# Substitutions in a minibinder against a Streptomyces N-acetyltransferase

The target was an N-acetyltransferase from Streptomyces.

Target sequence: MTEIRDDRPHGRIEAYEDGRGVGHISYFVLDGDPSALVAVHTVVEPAHEGKGVASSLVREFYAMAVRDGLAVVPLCPYAAKWAERHPDEAPAAPPELVQAAKAQLASDPRTW

Starting binder sequence: SLKEIAKELAKELGKQKGVKVELLGDNVFIYYSKGEDYALLFVIPISKYKNEEELRKAFEEVKKKVQ

Structure prediction before any mutation:
Amino acid sequence: MTEIRDDRPHGRIEAYEDGRGVGHISYFVLDGDPSALVAVHTVVEPAHEGKGVASSLVREFYAMAVRDGLAVVPLCPYAAKWAERHPDEAPAAPPELVQAAKAQLASDPRTW
Amino acid sequence: SLKEIAKELAKELGKQKGVKVELLGDNVFIYYSKGEDYALLFVIPISKYKNEEELRKAFEEVKKKVQ
Repeated sequence: MTEIRDDRPHGRIEAYEDGRGVGHISYFVLDGDPSALVAVHTVVEPAHEGKGVASSLVREFYAMAVRDGLAVVPLCPYAAKWAERHPDEAPAAPPELVQAAKAQLASDPRTW
Repeated sequence: SLKEIAKELAKELGKQKGVKVELLGDNVFIYYSKGEDYALLFVIPISKYKNEEELRKAFEEVKKKVQ
């Protein structure tokens, strides 16, 4: 069974099967009004591709954000496409939050 | 100029399968999708680099990750 676990201090929401990590979303927190979670990378192990792991991660990422009163900015191409396909589960981020997320990512030039 | 060099390097990188590039101000955003469940995002802030050599090195590092 797939278990999904958030690691907010390290900005990762991870999927596990039998105690082994099989995929994750890497994200950061953008402070604002509202604050937002910004999805940057979506990664699933090749052996688990096409099994709905990535979709489950993005769904839980949005659900978690809603529970916490946070917006979501899906910069990651996978999360962005998922959000387009699930508008009822993926509230659109205001354009200014999208721009702020891109600016923050550029100002902290980690090699993601 | 470094910006013109970055534009050319980004254009070349964008020719690779699964890669889309966007120049926003002085920042190159590189979006990568591989298969169905793997997507990465990189940013190269042009103004961070002192010269052409360092800028080319930054692009080569991203190129390794999007292969």

Every structure and outcome described here came from computational prediction of the interface, and none was measured.

1. The first design changed the starting binder, the initial template, from Y to V at position 31 and from L to I at position 40. The predicted effect was strongly negative. In the template, Y31 on the binder's second strand rested against target P77, and L40 on its third strand lay against target H41. The variant could not be placed on the target with confidence, so its new contacts were unknown, and this design alone could not divide the loss between the substitutions. Neither was kept.

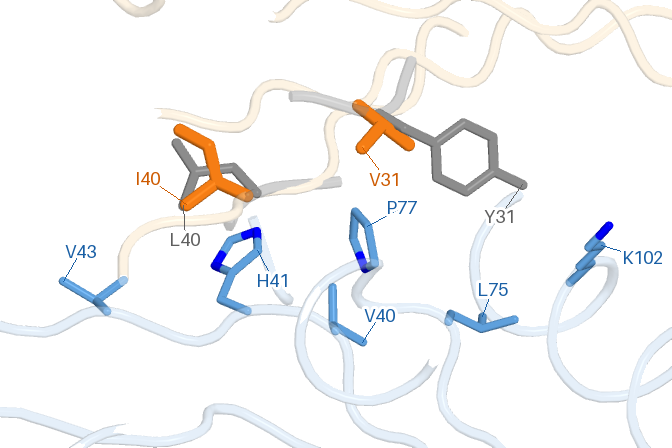
Binder substitutions Y to V at position 31 and L to I at position 40, with old side chains in gray, new ones in orange, and target residues including H41 and P77 in blue. The close-ups each come from a single predicted structure, whose polar contacts are dashed; the text counts only contacts that most of the models share.

2. Two substitutions in the binder's third strand, L to F at position 41 and V to I at position 43, were together expected to reduce affinity. Binder F41 still touched target V40, L75 and L105, but a backbone hydrogen bond with target V40 replaced the one to H41. Binder I43 retained target L105 and A106 and also reached K102, while binder N27 lost its contact with target A106. The larger side chains may have disturbed an already close fit, although neither was tested alone. The template stayed as it was.

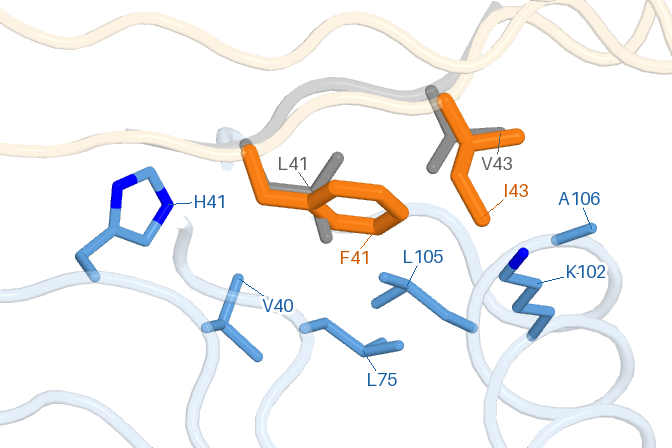
L to F at position 41 and V to I at position 43, beside target V40, H41, L75, K102, L105 and A106.

3. Substituting E to D at position 36, in a binder loop, had a positive predicted effect. Binder E36 had only grazed target Y78, whereas D36 packed against it. Aspartate carries the same charge on a side chain one methylene shorter, which suggested that the gain came from fit. The design improved even though neighboring binder D37 lost contact with target A54 and came close to the like charge of target E49. It became the new template.

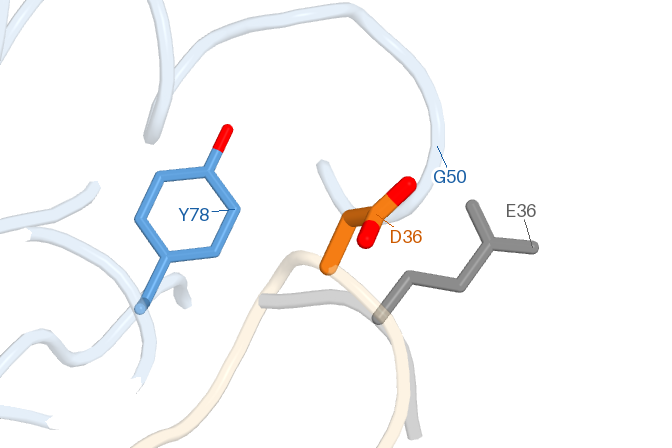
E to D at position 36, with target G50 and Y78.

4. A design with F to D at position 29 was expected to reduce affinity greatly. The ring of binder F29, on the second strand, had lain against target K102, and with aspartate there was no reliable model of the complex. An acid might seem a natural partner for lysine, but lysine also has a long hydrocarbon stem that can pack against a ring. Losing that packing was a plausible cause, and F29 was retained.

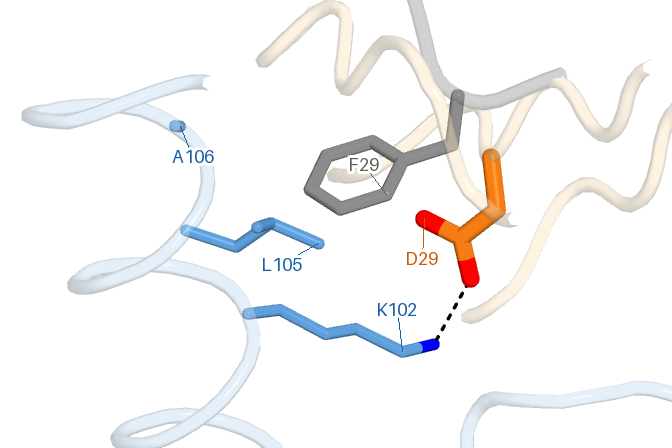
F to D at position 29, near target K102, L105 and A106.

5. The substitution L to I at position 40 was next made alone, and its predicted effect was strongly negative. Binder I40 touched target H41 just as L40 had, so the contacts did not explain the result. Isoleucine branches closer to the backbone than leucine, and that difference in shape may have mattered. The substitution was discarded. It could have accounted for the loss in design 1, which left the effect of valine at binder position 31 unresolved.

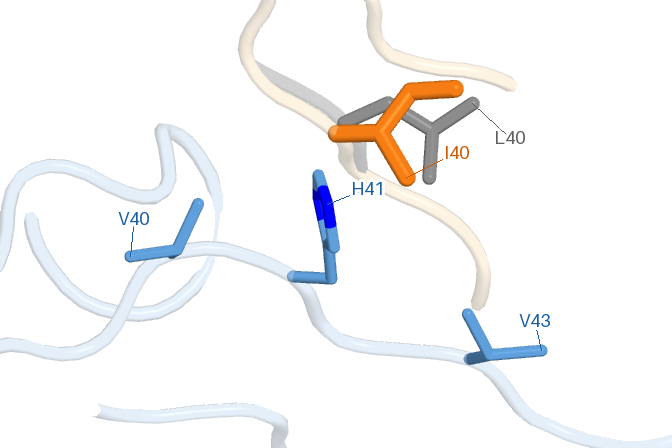
L to I at position 40, alongside target V40, H41 and V43.

6. With A to Q at position 39, predicted affinity fell sharply. Binder A39 had paired its backbone with that of target T42 and set its methyl group against target P77 and Y78. Q39 preserved all of these contacts and added a hydrogen bond to the backbone of target Y78, so the contacts alone gave no reason for the loss. One possibility was that fitting a long polar side chain into a space suited to a methyl group cost more than the new bond returned. The template kept alanine.

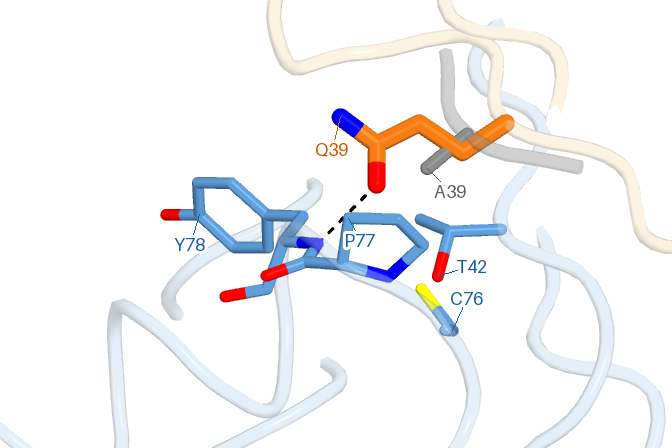
A to Q at position 39, with target T42, C76, P77 and Y78.

7. The next design carried F to V at position 42, a substitution expected to reduce affinity by a wide margin. Binder F42, on the third strand, had packed against target W112. The variant yielded no dependable binding arrangement and was set aside. Valine generally suits a strand, but it was probably too small to replace the broad surface that a phenyl ring offers a tryptophan.

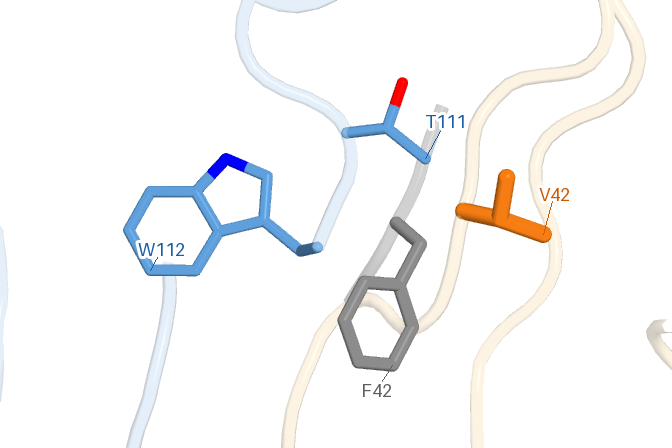
F to V at position 42, next to target T111 and W112.

8. For Y to W at position 31, the predicted effect was negative and large. Binder W31 maintained the contact with target P77 and formed a hydrogen bond to the backbone of target V40, but the binder shifted as a whole. Binder E22 and F29 gained packing against target K102 and L105, respectively. Meanwhile, binder D37 lost both its backbone pairing and its packing with target V44, and binder Y38 parted from target V43. The larger ring appeared to win local contacts at the expense of the pairing between binder and target strands. Y31 stayed in the template.

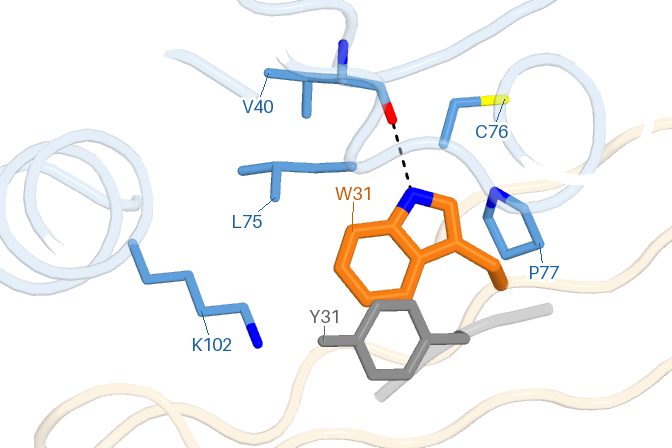
Y to W at position 31, among target V40, L75, C76, P77 and K102.

9. Combining Y to H at position 31 with F to Y at position 42 was expected to reduce affinity severely. The original binder residues had contacted target P77 and W112, respectively, but the modelled complex of the variant was too uncertain to show what replaced those contacts. Both substitutions preserved an aromatic ring, so aromatic character was evidently not enough at one or both sites. Their effects could not be separated, and neither was carried forward.

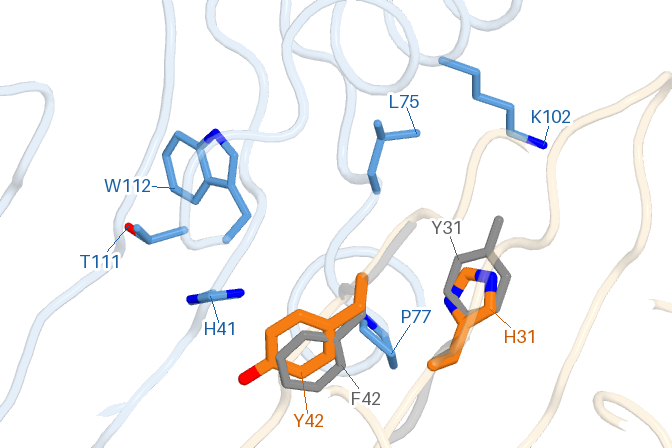
Y to H at position 31 and F to Y at position 42, with target residues including P77 and W112.

10. The substitutions D to S at position 37 and L to V at position 41 were made together, with a positive predicted effect. Binder D37 had held a negative charge near target E49. S37 instead hydrogen-bonded to that glutamate and kept the backbone pairing with target V44, while giving up the aspartate's packing and its bond to target G50. Binder D36 gained packing and a backbone hydrogen bond with target E49, although its own charge now lay near that residue. Binder V41 reproduced the leucine's contacts with target V40, H41, L75 and L105. Exchanging repulsion for a hydrogen bond at position 37 may have helped, as may valine's preference for strands, but neither could be credited alone. Both substitutions entered the template.

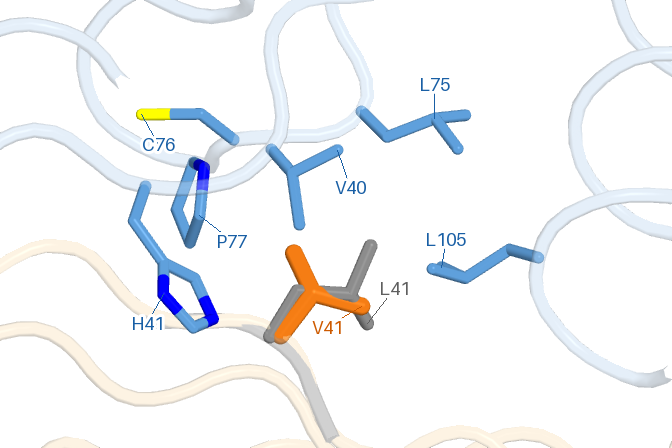
L to V at position 41, surrounded by target V40, H41, L75, C76, P77 and L105.

11. Changing F to D at position 42 gave a strongly negative predicted effect. Binder D42 scarcely reached target W112, and the binder moved on the target. Its S37 lost backbone-to-backbone pairing with target V44, though it formed another hydrogen bond to that backbone, and its Y38 gained backbone pairing with target T42. Binder D36 left target Y78 and packed against V44. Together with design 7, this suggested that a large nonpolar ring against target W112 helped hold the whole strand in position. F42 was retained.

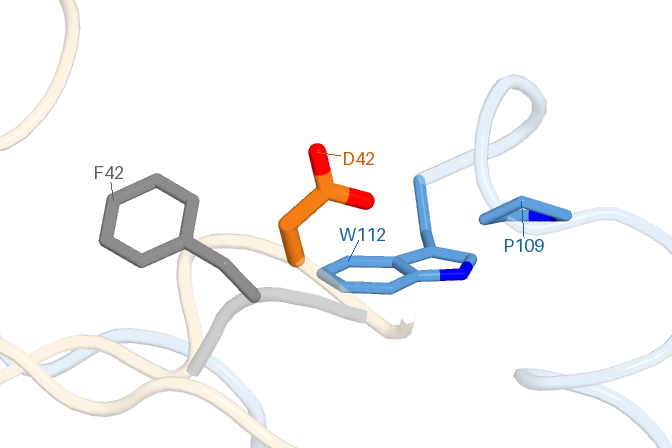
F to D at position 42, shown with target P109 and W112.

12. A design with S to Q at position 37 was expected to leave affinity about unchanged. Binder Q37 kept the backbone pairing with target V44 and packed against target P46 and E49. However, the serine's hydrogen bond to target E49 disappeared, as did the one from the backbone of binder D36. The added packing seemed roughly to balance the lost bonds, and the template kept serine.

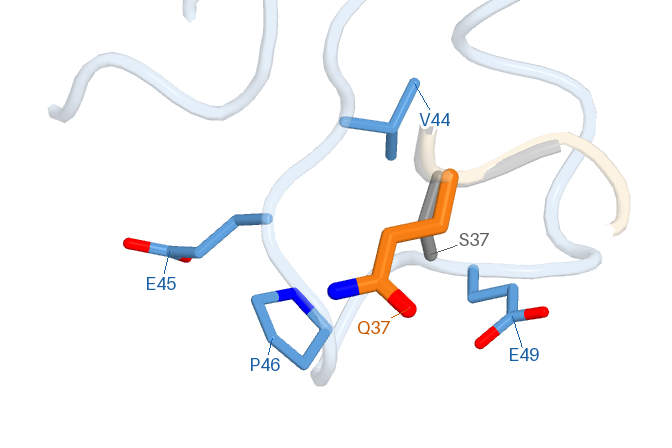
S to Q at position 37, beside target V44, E45, P46 and E49.

13. Another substitution at the same site, S to W at position 37, had a negative predicted effect. Locally, binder W37 looked well accommodated: it paired with the backbone of target V44, hydrogen-bonded to E49, and packed against V44, P46 and E49. Its binder neighbor D36, however, lost its packing against target E49 and Y78 and a hydrogen bond to the backbone of target G50. The bulky indole probably displaced the adjacent loop, and it was not adopted.

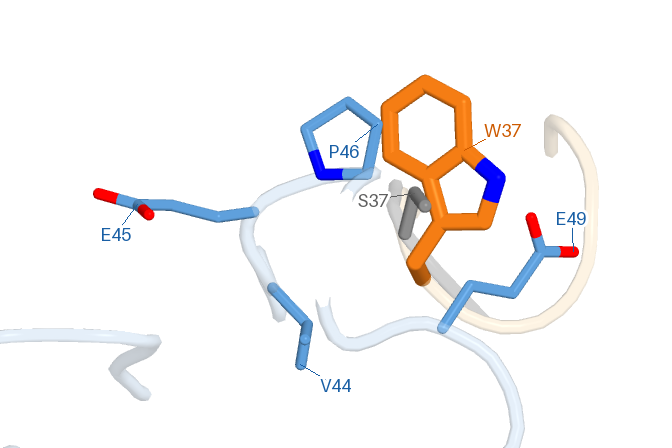
S to W at position 37, with target V44, E45, P46 and E49.

14. The substitution Y to V at position 32 was expected to reduce affinity greatly. Binder Y32, on the second strand, had made only marginal contact with target P77, yet the variant had no trustworthy placement on the target. Direct contacts did not explain so large a loss. The tyrosine may have supported the binder's own fold, and it remained in the template.

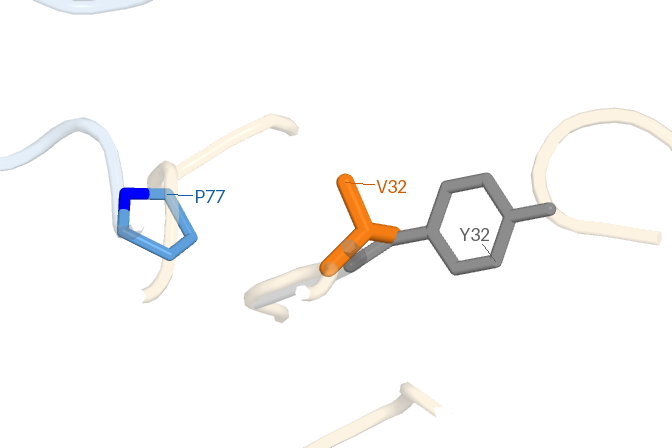
Y to V at position 32 near target P77, with the variant laid onto the template's pose.

15. With F to Y at position 29, the design was expected to enhance affinity. Binder Y29 packed against target K102 as the phenylalanine had, and it also hydrogen-bonded to that residue's backbone. The likely advantage was that the hydroxyl added a polar contact while the ring stayed in use, whereas aspartate in design 4 had offered polarity without the ring. This design became the template.

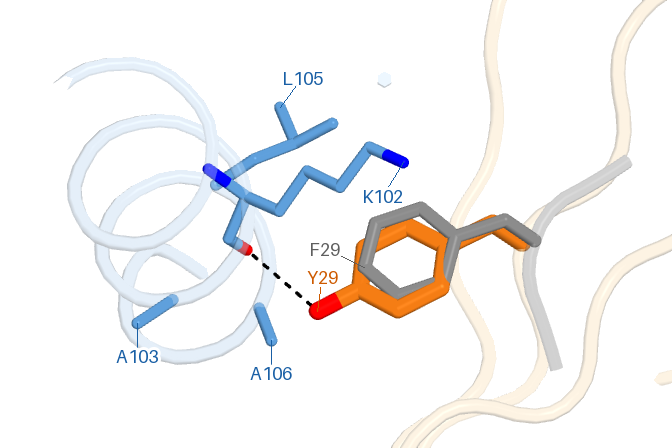
F to Y at position 29, alongside target K102, A103, L105 and A106.

16. The predicted effect of K to E at position 20 was essentially neutral. This position lay on the binder's first strand, where neither lysine nor glutamate made a persistent contact with the target. That probably explained why reversing the charge mattered so little. The substitution was not carried forward.

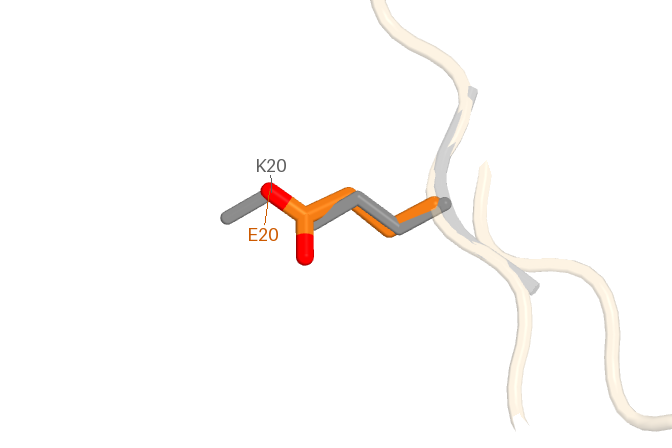
K to E at position 20, with no target residue near enough to be drawn.

The best design overall was design 15, whose predicted binding was far better than that of the starting binder. It carried F to Y at position 29, E to D at position 36, D to S at position 37 and L to V at position 41, and its interface was modelled with confidence.

Final binder sequence: SLKEIAKELAKELGKQKGVKVELLGDNVYIYYSKGDSYALVFVIPISKYKNEEELRKAFEEVKKKVQ

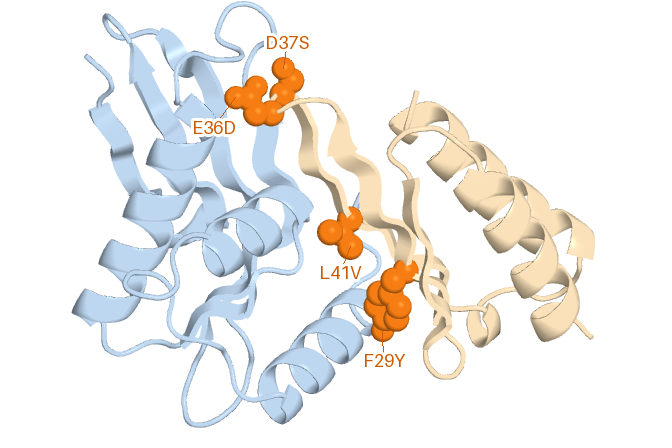
The whole final complex, with the target in pale blue, the binder in pale orange, and side chains that differ from the start as orange spheres.

Against this target, the predictions favored a binder whose third strand ran along a target strand, with backbone hydrogen bonds from binder positions 37, 39 and 41 to target V44, T42 and H41, respectively. On that binder strand they favored a small alanine at 39 against target Y78, leucine at 40 against target H41, and phenylalanine at 42 against target W112. Compact aliphatic residues suited position 41, against target V40, L75 and C76, and position 43, against target L105 and A106, although neither position was varied alone. Binder Y38, E22 and N27 were never varied, but supplied packing against target V43, a salt bridge to target K102 and a contact with target A106, respectively.

Around this core, the predictions favored tyrosine at binder position 29, where it could both pack against and hydrogen-bond to target K102, and the short aspartate at 36 beside target Y78. An uncharged polar residue, serine or glutamine, suited position 37 near target E49, and the binder's tyrosines at 31 and 32 were best left in place. The predictions disfavored removing the rings at 29, 32 or 42, placing isoleucine at 40, and adding bulk with tryptophan at 31 or 37 or glutamine at 39, even when the larger side chain made new contacts of its own.